# A nanobody against a cyanobacterial 2Fe-2S ferredoxin

The target is a 2Fe-2S ferredoxin from Cyanobacteriota, a member of a family of iron-sulfur electron carriers. The site on it consists largely of loops, together with the end of a helix and a strand residue.

Target sequence: MPEIEGDRTNSDPQPPCILVCQYQSCLRNGAAEVLEAFEAAAVPGITVQASGCQGQCSIGPTVRITPEEIWYCRVKPTDVQLIVEQHLQGGKPVDALLNPRIHVRFYY

Starting nanobody: EVQLVESGGGLVQPGGSLRLSCAASGRTSSINAMAWFRQAPGQEREFVAGIILKGGTTLYADSVRGRFTNSRDNSKNTLYLQMNSLRAEDTAVYYCAAAQYGIISLLRSSRYMHYWGQGTLVTVSS

Numbering is sequential along each chain and follows no antibody scheme. All structures and effects described here are computational predictions, judged at the binding interface, and none is measured.

The target offers nonpolar side chains at Pro16, Ile46, Ile65, Pro67 and Leu88, a carboxylate at Glu68, and accessible backbone around Gly45 and from Leu88 to Gly91. The nanobody approaches mainly through CDR3. Mutations are always in the nanobody, and each design is compared with the template, the best design so far.

## 1. p.Ile103Leu and p.Ile104Gln

These CDR3 mutations give a predicted gain. Ile103 lies against target Glu68 and Leu88, whereas Leu103 meets Pro16, Ile46 and Leu88, entirely nonpolar partners that plausibly suit it better. Gln104 also rests against target Gly91, which Ile104 only grazes. Either mutation may contribute, and both enter the template.

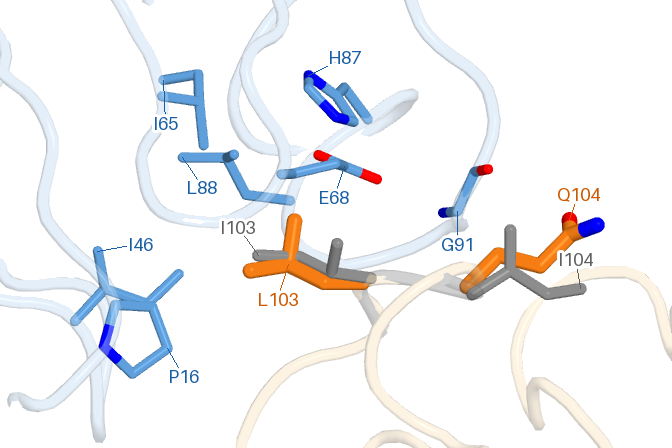
The p.Ile103Leu and p.Ile104Gln mutations near target Pro16, Ile46, Leu88 and Gly91, with old side chains gray, new ones orange and target residues blue. These views use one predicted model apiece and draw its polar contacts as dashes; the text follows the consensus of the predictions, so the two can differ.

## 2. p.Asn32Tyr and p.Ser110Val

The pair brings a large predicted loss, and the complex cannot be placed reliably. In the template, CDR1 residue Asn32 touches target Gln89, while Ser110 in CDR3 has no steady partner. Tyrosine may be too long beside the helix end, although valine could also disturb the loop.

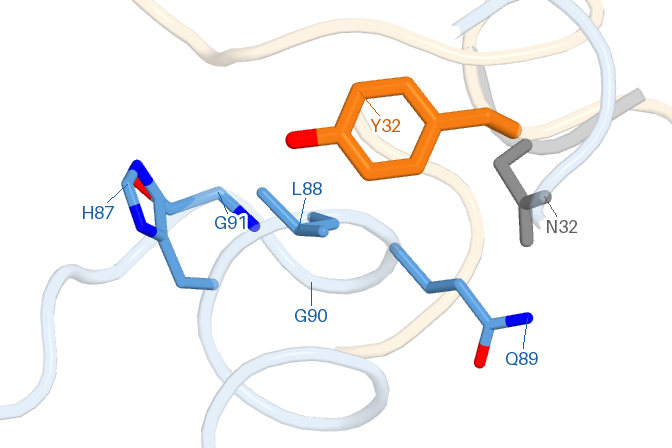
The p.Asn32Tyr mutation laid onto the template pose, beside target His87 to Gly91.

## 3. p.Gln100Gly and p.Leu103Phe

A large predicted loss follows. Gln100 touches target Pro44 and hydrogen-bonds to the Gly45 backbone; glycine gives up the bond and merely brushes that loop. Phe103 adds target Ile65 and His87 to leucine's partners, and nanobody His114 reaches Gly45, but Gln104 and Ser105 lose packing against Gly91 and Glu68. A looser loop and a bulkier anchor may together unsettle CDR3.

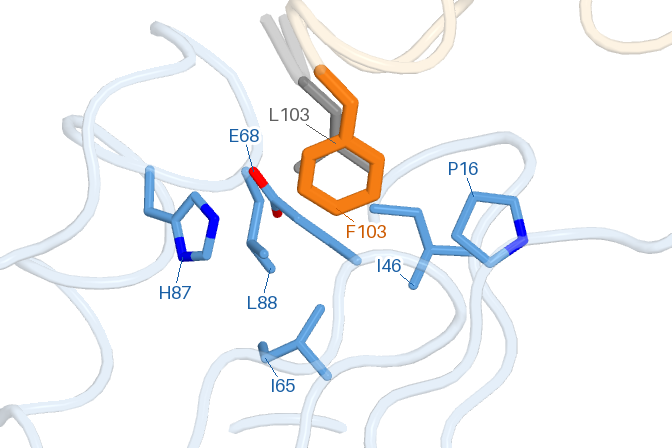
The p.Leu103Phe mutation among target Pro16, Ile46, Ile65, His87 and Leu88.

## 4. p.Tyr101Asn, p.Gln104Trp and p.Tyr112Ala

The result is a large predicted loss, with no dependable binding geometry. Template Tyr101 covers target Pro16, Gly45 and Ile46, and Tyr112 covers Pro13, Pro16 and Pro67. Aromatic rings pair well with prolines, so removing both probably costs valuable packing. Trp104 may additionally crowd target Gly91.

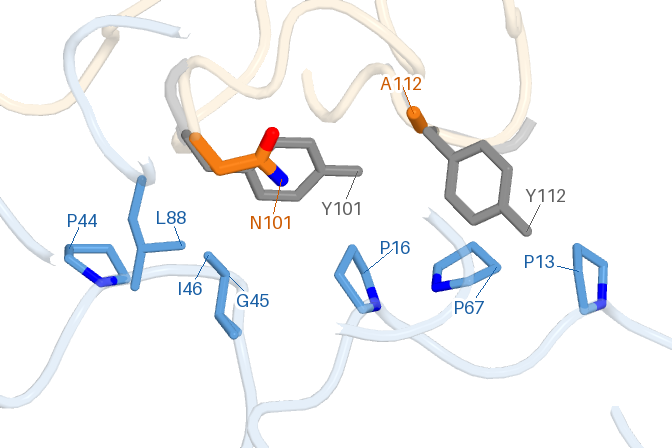
The p.Tyr101Asn and p.Tyr112Ala mutations laid onto the template pose, near target Pro13, Pro16, Ile46 and Pro67.

## 5. p.Asn32Leu and p.Ser105His

This design shows a predicted loss. Leu32 still touches target Gln89, and His105 keeps serine's hydrogen bond to Glu68. In CDR2, Lys54 even gains a contact with target Gln89 and a bond to the Glu85 backbone. The contacts do not explain the decline.

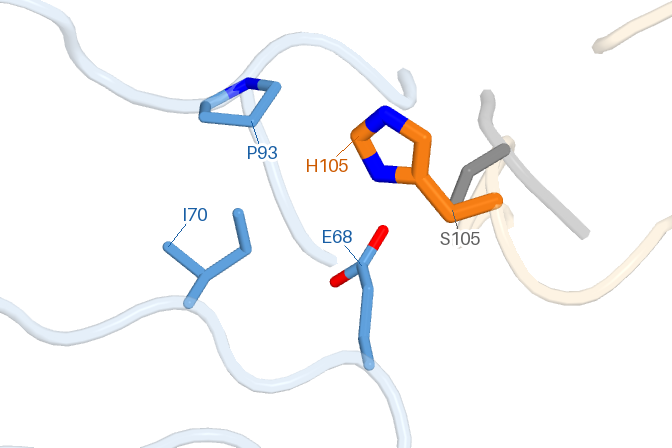
The p.Ser105His mutation near target Glu68, Ile70 and Pro93.

## 6. p.Gly102Tyr and p.Leu103Gln

The predicted loss is large, and no trustworthy pose emerges. Template Gly102 forms backbone-to-backbone hydrogen bonds with target Leu88 and Gly91, an approach that probably leaves little room for a ring. Glutamine at 103 would also put an amide among the nonpolar target residues Pro16, Ile46 and Leu88.

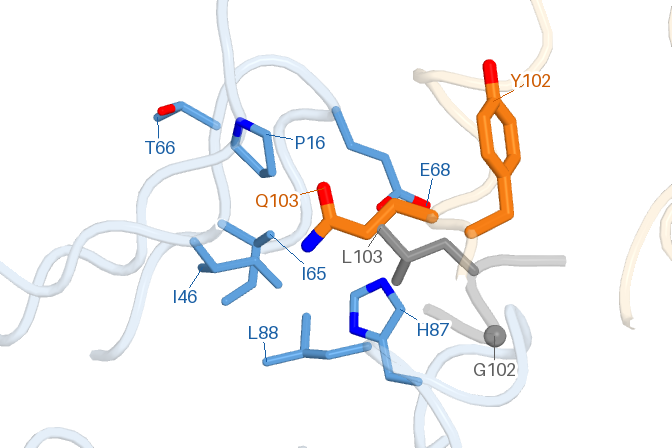
The p.Gly102Tyr and p.Leu103Gln mutations with target Pro16, Ile46, Ile65 and Leu88.

## 7. p.Leu106Met and p.Ser110Leu

These mutations also produce a large predicted loss and an uncertain pose. Leu106 lies against target Pro16 and Pro67, where flexible methionine might fit less firmly. Ser110 has no steady contact, but as in design 2, a nonpolar replacement accompanies the loss, hinting at a role in loop shape.

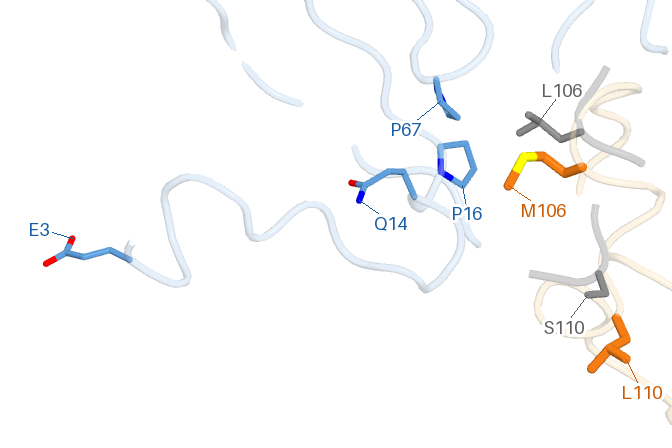
The p.Leu106Met and p.Ser110Leu mutations with target Gln14, Pro16 and Pro67.

## 8. p.Asn32His and p.Tyr101Trp

Here there is a predicted gain. His32 keeps the contact with target Gln89. Trp101 retains target Pro16 and Ile46, which its broader ring may cover better, but leaves Gly45, now touched by nanobody His114. Lys54 bonds to the target Glu85 backbone, while Leu103 loses Ile46. Both mutations are carried forward, their separate shares unknown.

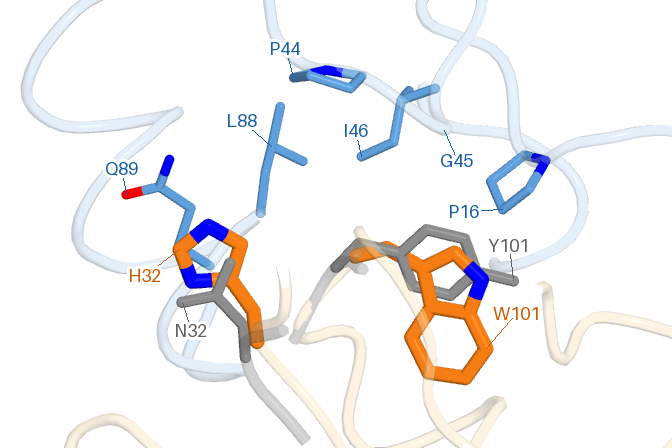
The p.Asn32His and p.Tyr101Trp mutations near target Pro16, Ile46 and Gln89.

## 9. p.Leu53Trp and p.Gly102Ala

Together these give a predicted loss. Neither leucine nor tryptophan at CDR2 position 53 steadily touches the target. Ala102 adds packing with target Gln89 and Gly90 and keeps the Leu88 bond, but loses the Gly91 bond. His32 and Gln104 gain bonds to the target backbone at Gln89 and Gly91. However, Ile52 leaves target Gly90, Lys54 releases Glu85, and Ser105 loses packing with Glu68. Tryptophan may be displacing CDR2.

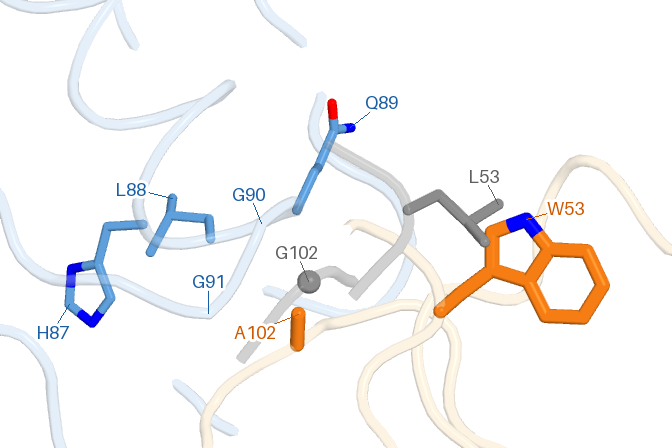
The p.Leu53Trp and p.Gly102Ala mutations with target His87 to Gly91.

## 10. p.Ala99Leu, p.Gly102Ala and p.Met113Tyr

This combination yields a predicted gain and becomes the template. Ala102 now holds both backbone bonds while touching target Gln89 and Gly90. Trp101 contacts and hydrogen-bonds to target Gly45 as Gln100 and His114 withdraw from it. Leu103 reaches target Ile65, and Ser105 loses packing with Glu68 but keeps its bond.

Positions 99 and 113 have no steady target contact before or after, so any effect probably comes through CDR3 shape. Comparison with design 9 suggests that the value of Ala102 depends on its companions.

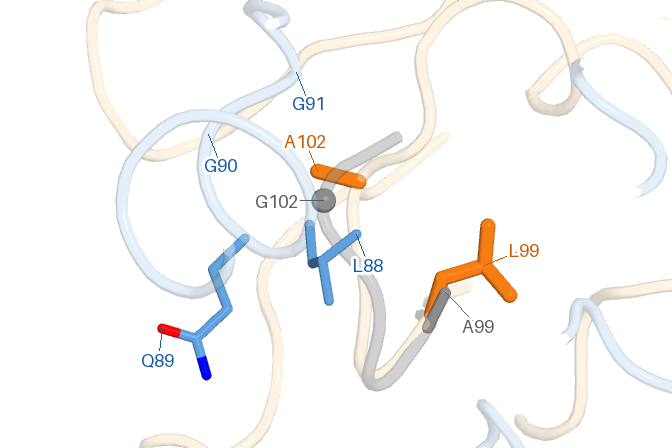
The p.Ala99Leu and p.Gly102Ala mutations with target Leu88 to Gly91.

## 11. p.His32Thr and p.Ala102His

A large predicted loss leaves the binding mode unresolved. Threonine may not reproduce the contact of His32 with target Gln89. His102, like tyrosine in design 6, puts a ring where the two backbones meet, and crowding is a plausible cause.

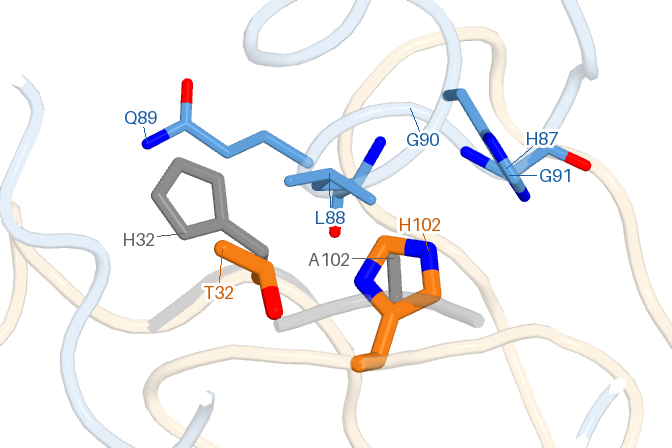
The p.His32Thr and p.Ala102His mutations laid onto the template pose, beside target His87 to Gly91.

## 12. p.Ser105Pro and p.Leu106Phe

The design suffers a large predicted loss. Pro105 touches target Glu68 but cannot donate serine's hydrogen bond. Phe106 keeps target Pro67 while trading Pro16 for Glu68, which likely surrounds the carboxylate with nonpolar groups. Trp101 also loses its bond to target Gly45, and Tyr112 leaves Pro16.

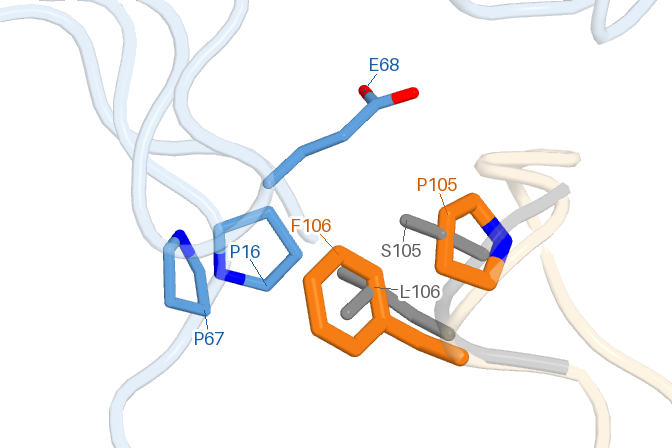
The p.Ser105Pro and p.Leu106Phe mutations near target Pro16, Pro67 and Glu68.

## 13. p.Arg111His and p.Tyr112Leu

The prediction is essentially unchanged, and the template stays. His111 keeps arginine's contact with target Pro13, bonds to its backbone and reaches Asp12. Leu112 meets target Pro15 instead of Pro16, and Leu106 and Ser109 gain Pro13. The loss of the bond from Trp101 to target Gly45 may offset these additions.

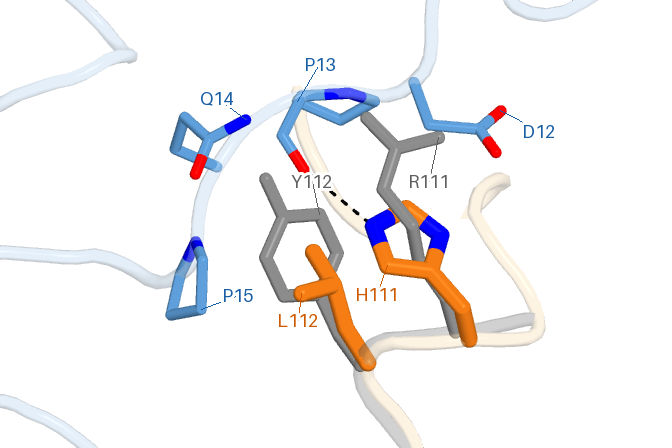
The p.Arg111His and p.Tyr112Leu mutations near target Asp12 to Pro15, with the old binder laid onto the new pose.

## 14. p.Ile52Ser and p.Thr57Tyr

These CDR2 mutations are predicted to be about neutral and are not kept. Ser52 replaces isoleucine's packing against target Gly90 with a bond to its backbone. Tyr57 reaches target Gly91, where threonine had no steady partner, and Lys54 bonds to Gln89. In apparent exchange, Ala102 loses its bond to target Gly91 and Leu103 leaves Ile65.

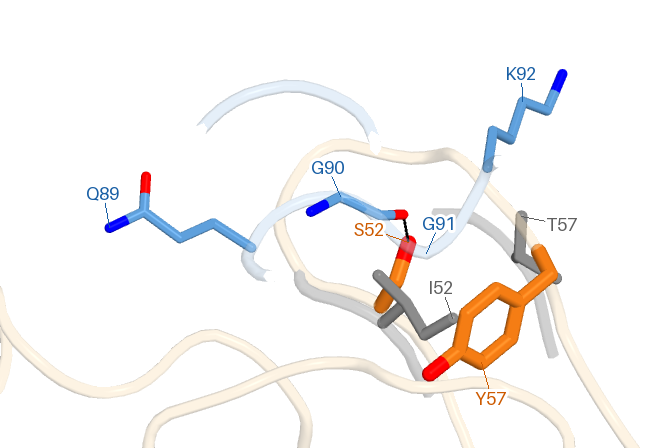
The p.Ile52Ser and p.Thr57Tyr mutations beside target Gln89 to Lys92.

## 15. p.His32Tyr, p.Ser105Thr and p.Arg111Ile

The outcome is a large predicted loss, without a credible pose. The replaced residues contact target Gln89, Glu68 and Pro13, respectively. Tyr32 recurs from design 2, which strengthens the suspicion that it is too large, though the two β-branched replacements could also distort CDR3.

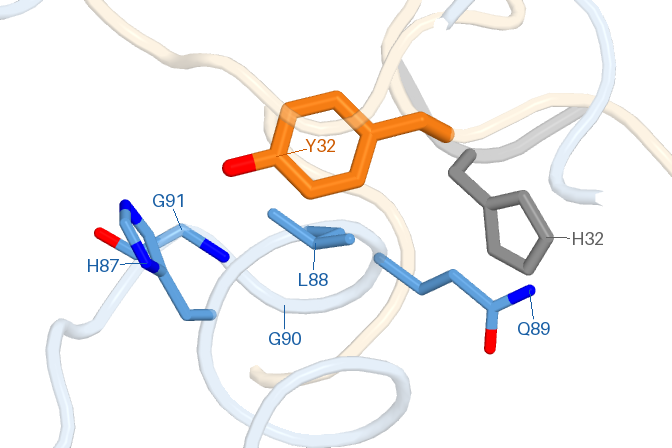
The p.His32Tyr mutation laid onto the template pose, beside target His87 to Gly91.

## 16. p.Gln100Glu, p.Trp101Tyr and p.Gln104Ile

These three mutations incur a large predicted loss. Tyr101 still covers target Pro16, Gly45 and Ile46 but lacks tryptophan's backbone bond. Glu100 keeps target Pro44, position 104 still only skims Glu68 and Gly91, and Ser105 regains packing with Glu68. Such small contact changes hardly explain the magnitude; an unpartnered charge at 100 may contribute.

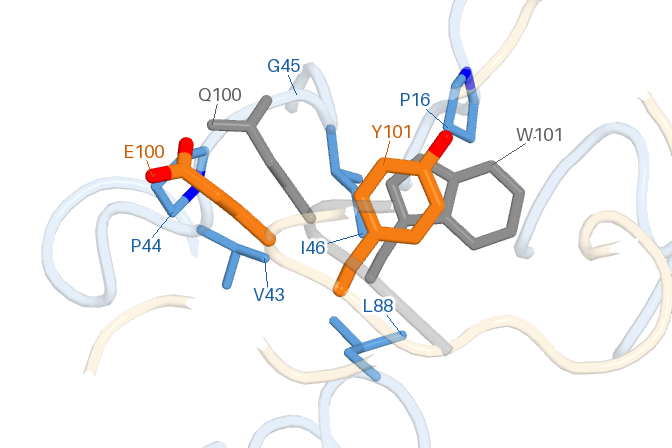
The p.Gln100Glu and p.Trp101Tyr mutations near target Pro16, Pro44, Gly45 and Ile46.

## 17. p.Trp101Tyr and p.Leu103Met

A predicted loss results. Tyr101 again lacks the bond to target Gly45. Met103 gains target Ile46 but gives up Ile65 and His87, while Ser105 lies more closely against Glu68. With design 16, this suggests a preference for tryptophan at 101, although neither design isolates it.

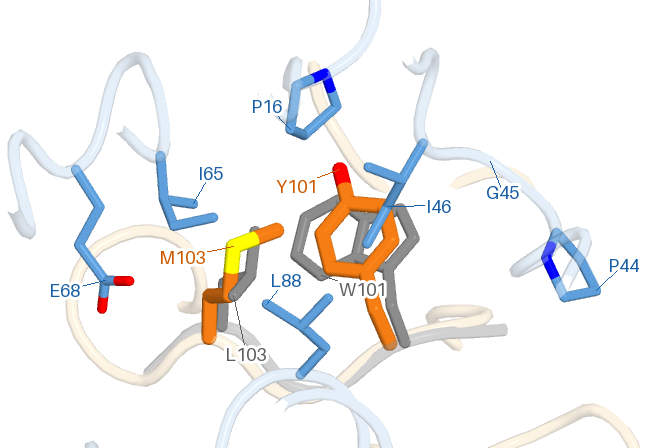
The p.Trp101Tyr and p.Leu103Met mutations near target Pro16, Gly45, Ile46, Ile65 and Leu88.

## 18. p.Leu103Phe and p.Ser105Gly

This pair registers a predicted loss. Phe103 keeps all of leucine's partners and adds target Ile46, yet Ala102 loses its bond to Gly91 and Leu106 leaves Pro16. As in design 3, the ring may gain contacts at its neighbors' expense. Gly105 also forfeits the hydrogen bond to target Glu68.

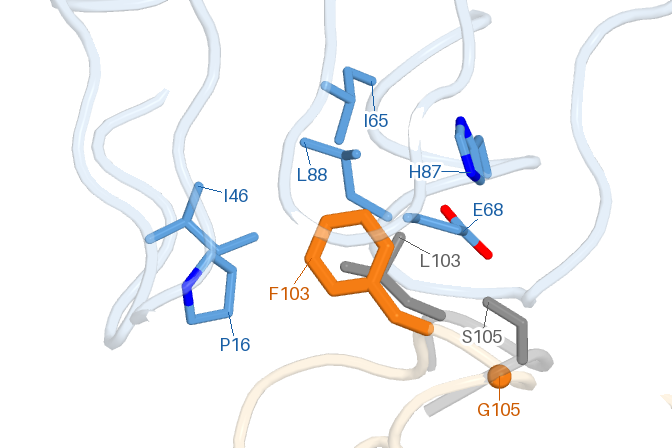
The p.Leu103Phe and p.Ser105Gly mutations near target Pro16, Ile46, Ile65, Glu68 and Leu88.

## The resulting nanobody

Design 10 is the best overall, with a confidently modelled interface and a large predicted gain over the start. It carries p.Asn32His, p.Ala99Leu, p.Tyr101Trp, p.Gly102Ala, p.Ile103Leu, p.Ile104Gln and p.Met113Tyr.

Final sequence: EVQLVESGGGLVQPGGSLRLSCAASGRTSSIHAMAWFRQAPGQEREFVAGIILKGGTTLYADSVRGRFTNSRDNSKNTLYLQMNSLRAEDTAVYYCAALQWALQSLLRSSRYYHYWGQGTLVTVSS

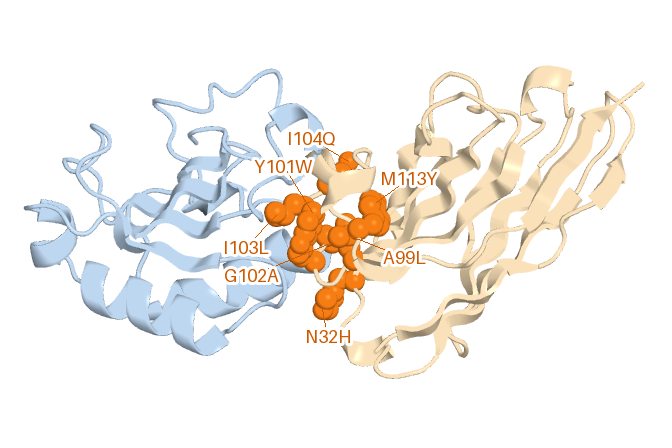
The final complex, with the target pale blue, the nanobody pale orange and side chains that differ from the start as orange spheres.

## What this target asks of a binder

Because the mutations come in groups, individual preferences remain inferences. The predictions favor a core at nanobody positions 101 to 103. Tryptophan at 101 covers target Pro16 and Ile46 and bonds to Gly45. Alanine or glycine at 102 permits backbone pairing with target Leu88 and Gly91. Leucine at 103 sits among target Pro16, Ile65, Glu68, His87 and Leu88.

Around this core, they favor Gln100 beside target Pro44, a small hydrogen-bond donor such as Ser105 for Glu68, Leu106 against Pro16 and Pro67, and His32 beside Gln89. Positions 52, 57, 111 and 112 appear more tolerant.

The predictions argue against rings at 102, tyrosine at 32, small polar residues at 101, replacing Leu103 with phenylalanine, methionine or glutamine, and nonpolar replacements for Ser110. Extra contacts at the edge bring no predicted gain in designs that give up the core's backbone hydrogen bonds.